# Mutations in a minibinder against GDP-mannose pyrophosphatase

The target is GDP-mannose pyrophosphatase from unclassified Planctomycetota, possibly a single domain of it.

Target sequence: MKVIIKDLKREYDGFFKVDKAVLQHEKFDGSMSREIDRLNLDRGNTVAVILYNKTNNSVVLVKQFRYPAYVDDGPGWLIECVAGIKDNGEVSVARKEVMEETSYKIDKLKYLTRFYPSPGGCSERISIYLAYVEAEVKTKKEKYFGTGNEDIQVIEITLARAFEMIKSGEICDGKTIIGLFHLRDELEKR

Starting binder sequence: QEERDQAELERLVEELRENTGMSDEELEALMSALAEKYGGDPDSPEAQEFLEFLLDNPDDAPQLAAHFIEDVERRQRRLAAAQ

This is the structural model for those sequences.
């Protein structure tokens, strides 16, 4: 199906970038749309990693403050899988973010899925990978990580508990929910 | 000379073909995209890391390679549009 970009302009160019396109697209009846304006929030793409501990049948997640999740009396602090902005390579980003946020070392990455989290306004795609970890550094009940103003709590919970928390809404981050369901499907195939 | 580096690349390509089911066309496109992104050096740590990642995901390798190629092509279009 056909798309014609008539104009493309950068409307905001800060940490986030916002572009406006003037375009026409083919409709399902084969005709072309009228000229329409569409905005895109360009924030790049995300690499996310589900960390699974086979020995404990558990996942390693992180809790951190998310300002957008605080807006309009939202929870603010979300429980998420490890994630980072893709800049050069997916494997190097995944290893870096996991080490920085949790101090776990990972070797192999297994692909789980790739999707658009919010295509109504944002071109971001999220790729989710599975990495296996072993039970290691648990010298304290909780670990706190982060640099500068970052404040990250590492949480290890059983897979069963994670699904209870999805049902209760305690886990409400989309990529984390999607990743956990894909992990469960992956484990059942084995 | 480049013949030894090419022999190593050919071994990795053969391993991908044997273990992932990628077609010759898919492998050629992948090699072209790796050359574009990493300067054509099959021994670069980044290129080797990505090829090993594909071998770790044999069932998904065609799709993962296609994602990589798309990302390289998208970056090229953005650079061209900025001129």
């Amino acid at each position: 199906m056909k798309v014609i970009i008539k104009d493309l302009k950068r409307e905001y160019d800060g940490f986030f970038k916002v572009d406006k396109a003037v375009l026409q697209h083919e409709k399902f009846d084969g005709s072309m749309s009228r000229e329409i304006d569409r905005l895109n929030l360009d924030r790049g793409n995300t690499v996310a990693v589900i960390l699974y501990n086979k020995t404990n049948n558990s996942v390693v997640l992180v809790k951190q403050f998310r300002y957008p999740a605080y807006v309009d009396d939202g929870p603010g602090w979300l429980i998420e899988c490890v994630a980072g902005i893709k800049d050069n390579g997916e494997v190097s980003v995944a290893r870096k973010e996991v080490m920085e946020e949790t101090s776990y070392k990972i070797d192999k990455l297994k692909y789980l899925t790739r999707f658009y989290p919010s295509p109504g306004g944002c071109s971001e795609r999220i790729s989710i990978y599975l990495a296996y970890v072993e039970a290691e550094v648990k010298t304290k009940k909780e670990k706190y990580f982060g640099t500068g103003n970052e404040d990250i709590q590492v949480i290890e919970i059983t897979l069963a508990r994670a699904f209870e928390m999805i049902k209760s809404g305690e886990i409400c981050d989309g990529k984390t929910i999607i990743g956990l369901f894909h992990l469960r499907d992956e484990l059942e195939k084995r | 000379q480049e013949e030894r580096d090419q022999a190593e690349l050919e071994r990795l390509v053969e391993e991908l073909r044997e273990n992932t089911g990628m077609s010759d066309e898919e492998l050629e496109a992948l090699m072209s995209a790796l050359a574009e992104k990493y300067g054509g050096d099959p021994d670069s740590p980044e290129a080797q890391e990505f090829l090993e990642f594909l071998l770790d995901n044999p069932d998904d390798a065609p799709q993962l390679a296609a994602h990589f190629i798309e990302d390289v092509e998208r970056r090229q279009r953005r650079l061209a549009a900025a001129q």

All structures here are predicted, and every binding outcome is computed from them rather than measured.

## Y to E at position 38, F to L at position 53

Binder Y38, in helix 2, grazes target N88, while F53, in helix 3, rests against target V91, L109 and Y129. In this mutant, predicted recognition of the target is improved over the starting design, and both mutations are carried forward.

E38 makes no stable contact, L53 keeps the same partners, and binder N57 gains packing against target Y111. Leucine may fit this hydrophobic patch more easily, although the two mutations cannot be separated.

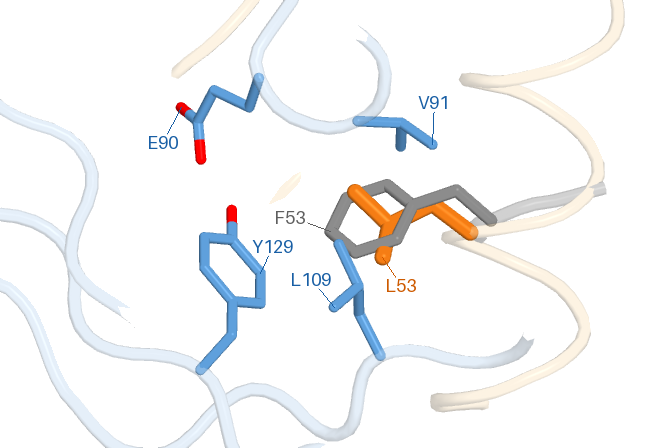
F to L at position 53 near target V91, L109 and Y129, with the old side chain gray, the new one orange and target residues blue. In every panel, a dashed line is a polar contact in that particular model; the text counts only contacts that most of the models share.

## L to S at position 53, D to S at position 60, R to D at position 74

Binder L53 covers the hydrophobic patch. In helix 4, D60 lies against target Y111 and R74 sits near the like-charged target R125. Introducing these mutations gives a large decline in predicted binding.

The complex cannot be modelled reliably. A small, polar serine at 53 probably leaves the patch poorly covered, though the other changes may contribute.

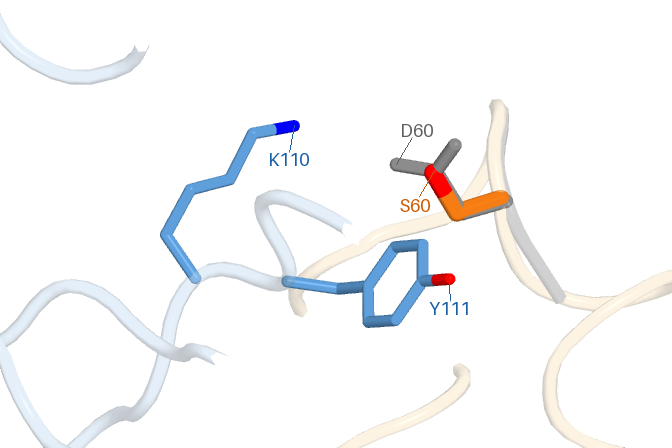
D to S at position 60 near target K110 and Y111, overlaid on the earlier pose.

## E to M at position 70, D to Y at position 71

In helix 4, binder E70 forms a salt bridge with target R125, and D71 with target K86, R114 and R125. Once both mutations are in the sequence, expected affinity is lower.

Neither new residue holds a stable contact, probably because neutral side chains cannot pair with this basic cluster.

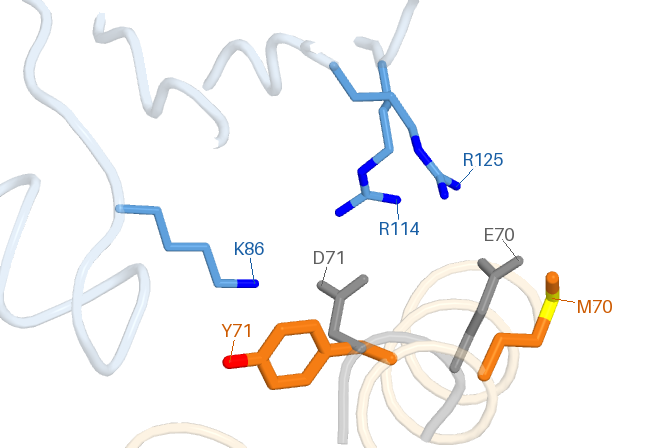
E to M at position 70 and D to Y at position 71 near target K86, R114 and R125.

## E to K at position 49, L to F at position 53, D to F at position 71

Binder E49, in helix 3, touches target V91 and pairs with R95. Binder L53 occupies the hydrophobic patch and D71 the basic cluster. The combination amounts to a large predicted loss for binding.

No dependable pose emerges. The starting design accommodates F53, so the likelier causes are a lysine facing target R95 and removal of the charge at 71.

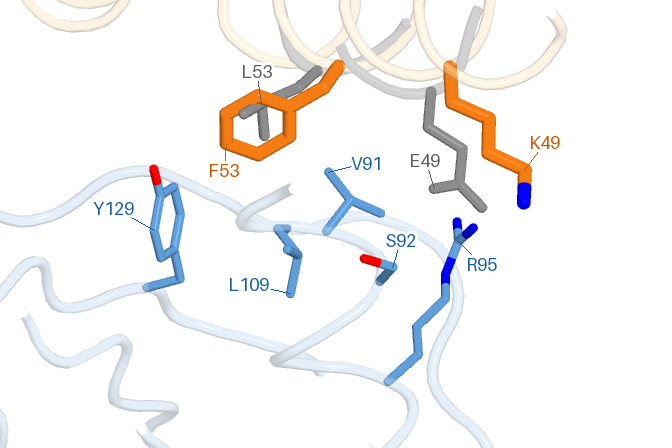
L to F at position 53 and E to K at position 49 near target V91, R95 and Y129, overlaid on the earlier pose.

## P to A at position 42, E to D at position 49, H to N at position 67

Binder P42, in a loop, has no stable target contact. E49 meets target V91 and R95, and H67, in helix 4, lies against target R114. The computed binding call is about unchanged, and the mutations are not kept.

A42 stays out of contact, while D49 and N67 retain their predecessors' partners, which may explain the tie. Binder R74 adds a hydrogen bond to target Y116 without evident benefit.

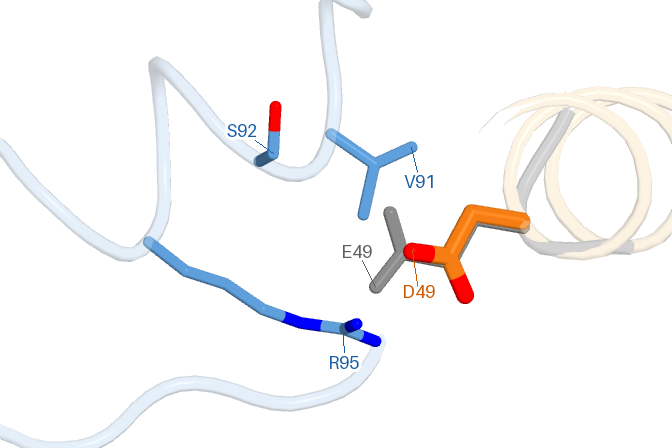
E to D at position 49 near target V91, S92 and R95.

## E to N at position 46, E to D at position 49, H to Y at position 67

Binder E46, in helix 3, brushes target N88, E49 meets target V91 and R95, and H67 contacts target R114. In this mutant, modelled recognition is better than in the best design so far, and all three mutations are retained.

N46 lightly touches target N88 and S92, and D49 and Y67 keep the same partners. Binder D71 no longer lies close to the like-charged target E90, although binder R78 approaches target R10. Since D49 also occurs in the preceding tie, N46 or Y67 more likely matters; tyrosine offers arginine a broader aromatic face.

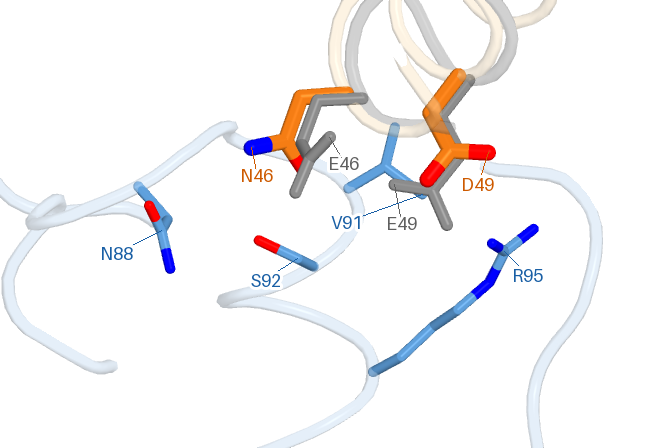
E to D at position 49 and E to N at position 46 near target N88, V91, S92 and R95.

## E to Y at position 38, E to S at position 70, A to Q at position 82

Binder E38 and A82, the latter in helix 4, lack stable contacts, whereas E70 pairs with target R125. Introducing these mutations produces no appreciable shift in predicted binding, and they are set aside.

Y38 packs against target N88 and hydrogen-bonds to its backbone, S70 loses the salt bridge, and Q82 grazes target R10. The gain and loss may cancel.

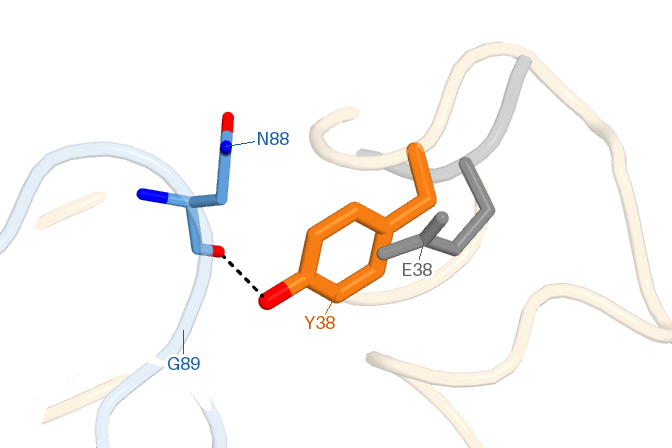
E to Y at position 38 near target N88 and G89.

## N to S at position 57, R to H at position 74

Binder N57, in the loop between helices 3 and 4, hydrogen-bonds to the backbone of target L109 and Y111 and packs against K110 and Y111. Binder R74 lies against target R125. With these mutations in place, expected affinity is much lower.

S57 keeps only the bond to target Y111, and H74 scarcely reaches target R125. Serine is probably too short to replace an amide that spans two backbone sites, though its effect is not isolated.

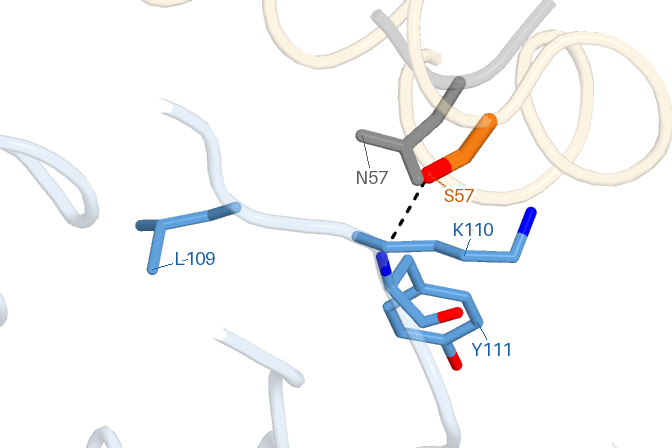
N to S at position 57 near target L109, K110 and Y111.

## N to I at position 57, L to I at position 64, D to Q at position 71, R to L at position 74

Binder N57 bonds to the target backbone and L64, in helix 4, rests on target Y111. D71 pairs with the basic cluster, and R74 adjoins target R125. Together the mutations represent a severe predicted loss.

The binder's placement becomes uncertain. Isoleucine has no hydrogen-bonding side chain and glutamine no charge, so two polar anchors are probably lost at once.

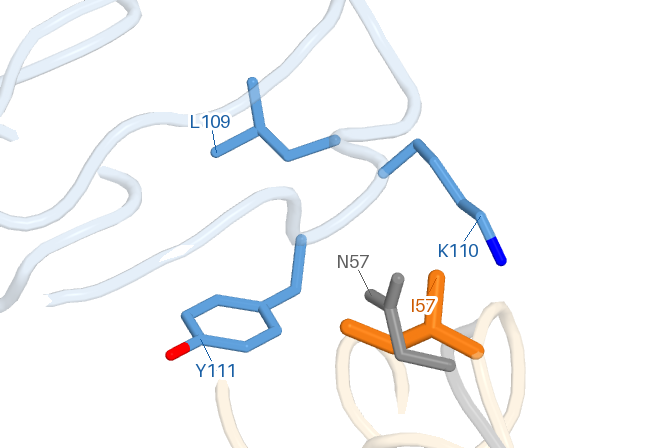
N to I at position 57 near target L109, K110 and Y111, overlaid on the earlier pose.

## D to E at position 49, L to Y at position 53, L to I at position 64, R to I at position 78

Binder D49 meets target V91 and R95, L53 the hydrophobic patch, and L64 target Y111. R78, in helix 4, pairs with target D42 and lies near target R10. The computed binding call is greatly weakened relative to the best design so far.

No reliable complex is obtained. Earlier designs tolerate E49, which points toward a bulky, polar tyrosine at 53, a β-branched residue at 64 or the lost charge at 78.

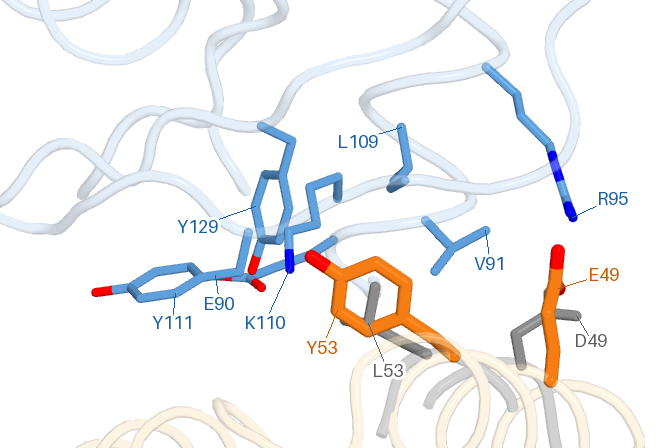
L to Y at position 53 and D to E at position 49 near target V91, R95, L109 and Y129, overlaid on the earlier pose.

## E to Y at position 38, E to S at position 70, R to E at position 75, R to E at position 78

Binder E38 and R75, the latter in helix 4, have no stable contacts. E70 pairs with target R125 and R78 with target D42. In this mutant, predicted recognition exceeds that of the best design so far, and all four mutations are carried forward.

Y38 again engages target N88, and S70 and E75 make no lasting contact. E78 faces the like-charged target D42, so local contacts explain the result poorly. Because Y38 and S70 earlier appear in a tie, the reduced positive charge near the target's basic residues may be what helps.

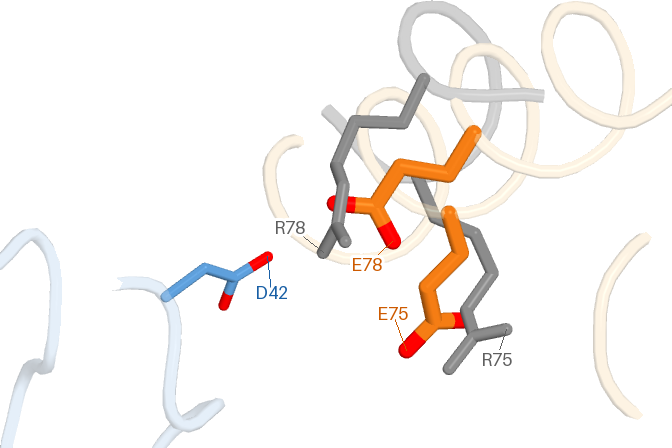
R to E at positions 75 and 78 with target D42.

## K to R at position 37, L to Y at position 53, Y to W at position 67

Binder K37, in helix 2, contacts target N88, L53 the hydrophobic patch, and Y67 target R114. Introducing these mutations brings a steep decline in predicted binding.

The model settles on no convincing pose. All three side chains grow, so crowding is plausible, and Y53 is shared with another strongly weakened mutant.

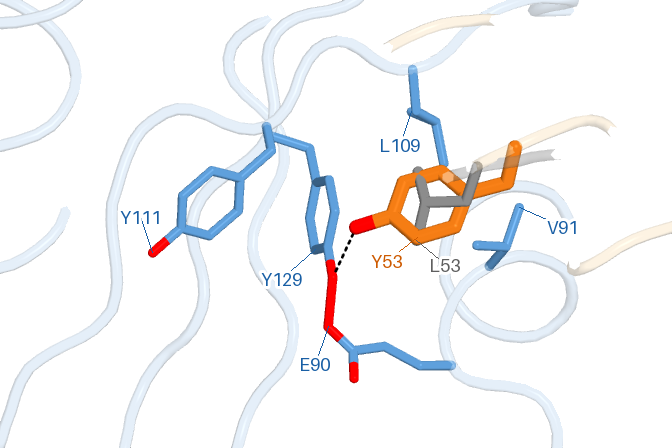
L to Y at position 53 near target V91, L109, Y111 and Y129.

## D to L at position 49, R to E at position 74, E to K at position 78

Binder D49 meets target V91 and R95, R74 grazes target N45, and E78 sits near the like-charged target D42. Once these mutations are present, expected affinity is higher, and all three are retained.

L49 gives up the salt bridge but still packs against target V91. E74 pairs with target R125 and K78 with target D42, and binder N46 gains a hydrogen bond to target S92. Better charge matching along helix 4 is a likely reason, though no mutation is tested alone.

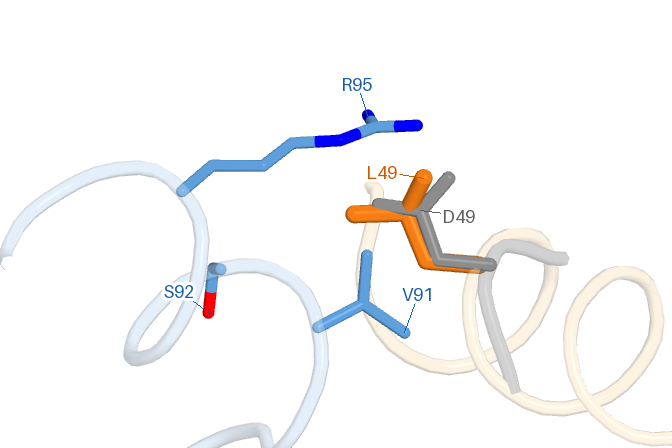
D to L at position 49 near target V91, S92 and R95.

## N to L at position 46, L to T at position 64, E to D at position 74

Binder N46 hydrogen-bonds to target S92, L64 rests on target Y111, and E74 pairs with target R125. These mutations are a major loss for modelled binding.

The pose is unreliable. Leucine cannot make the hydrogen bond, threonine offers less nonpolar surface, and aspartate has a shorter reach; any of these could contribute.

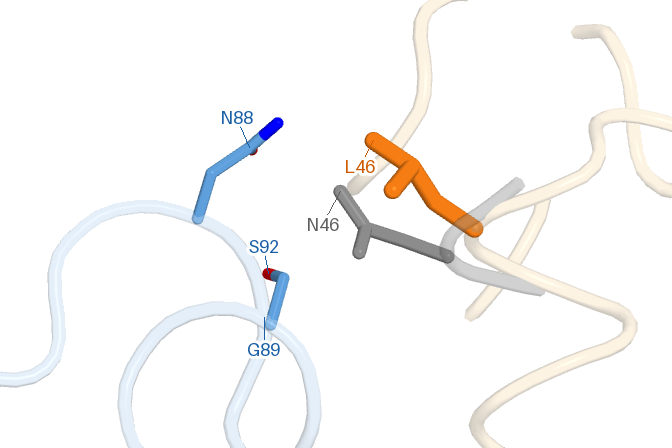
N to L at position 46 near target N88, G89 and S92, overlaid on the earlier pose.

## N to E at position 46, L to F at position 64, D to S at position 71, E to P at position 74

Binder N46 contacts target S92 and L64 target Y111. D71 pairs with target K86 and R114, and E74 with target R125. The predicted binding call is sharply weakened.

No well-defined complex results. Both acids facing the basic cluster are removed, and proline probably disrupts helix 4.

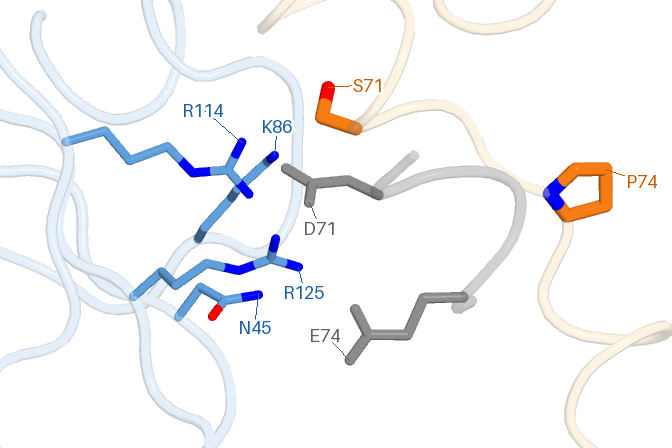
D to S at position 71 and E to P at position 74 near target K86, R114 and R125.

## L to M at position 49, D to S at position 56, L to I at position 64, K to T at position 78

Binder L49 touches target V91, and D56, in helix 3, lies against target K108. L64 meets target Y111 and K78 target D42. In this mutant, predicted recognition is far poorer than in the best design so far.

The binder cannot be placed with confidence. Removing the charges at 56 and 78 may matter, as may the altered shape at 64.

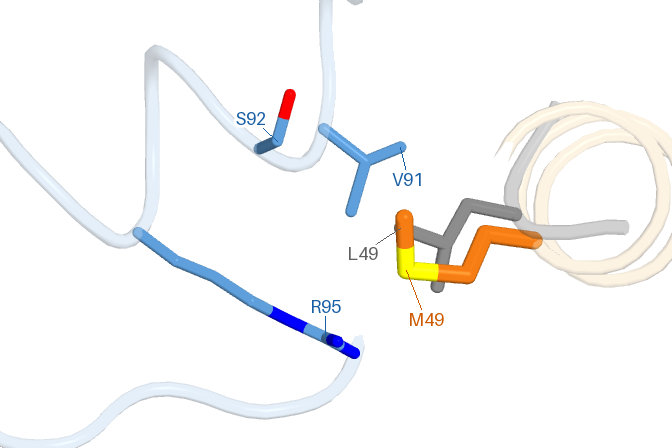
L to M at position 49 near target V91, S92 and R95, overlaid on the earlier pose.

## Y to F at position 38, L to A at position 53, D to E at position 60, D to I at position 71

Binder Y38 bonds to target N88, L53 covers the hydrophobic patch, D60 contacts target Y111, and D71 pairs with target K86 and R114. Introducing these mutations causes a large fall in expected binding.

No trustworthy pose is found. F38 lacks the hydroxyl, A53 probably underfills the patch, and I71 cannot form salt bridges.

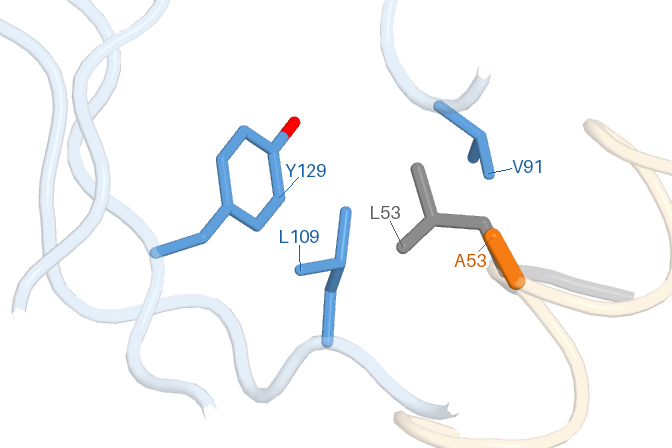
L to A at position 53 near target V91, L109 and Y129, overlaid on the earlier pose.

## Final design and target preferences

The best design overall is the mutant that introduces L49, E74 and K78. Its interface is modelled confidently, and its predicted binding is far better than that of the starting design.

Final binder sequence: QEERDQAELERLVEELRENTGMSDEELEALMSALAEKYGGDPDSPNAQLFLELLLDNPDDAPQLAAYFISDVEEEQRKLAAAQ

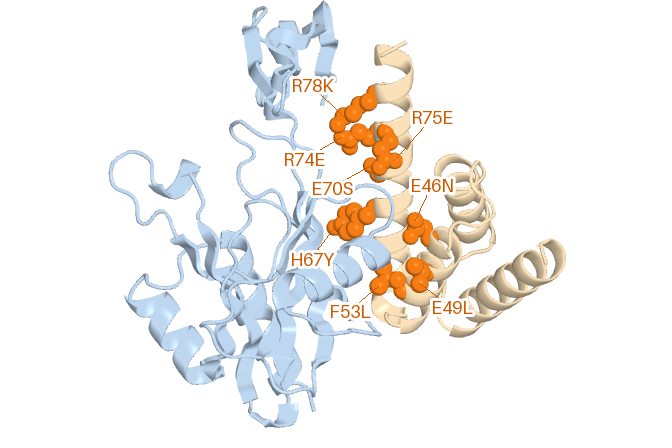
The final complex, with the target pale blue, the binder pale orange and side chains that differ from the start as orange spheres.

The predictions favor leucine at binder positions 49 and 53 over the hydrophobic patch around target V91, and asparagine at 57 to bond with the backbone of target L109 and Y111. Binder D60 and L64 flank target Y111, and D56 lies against target K108. Along helix 4, the favored arrangement is tyrosine at 67 against target R114, acids at 71 and 74 facing target K86, R114 and R125, and lysine at 78 facing target D42. Binder Y38 and N46 add hydrogen bonds to target N88 and S92, while the acids at 49 and 70 appear dispensable.

The predictions disfavor small residues or tyrosine at 53, replacement of N57 or L64, loss of the charge at 71, and proline within helix 4. Each of these occurs only alongside other mutations, so its individual cost remains an inference.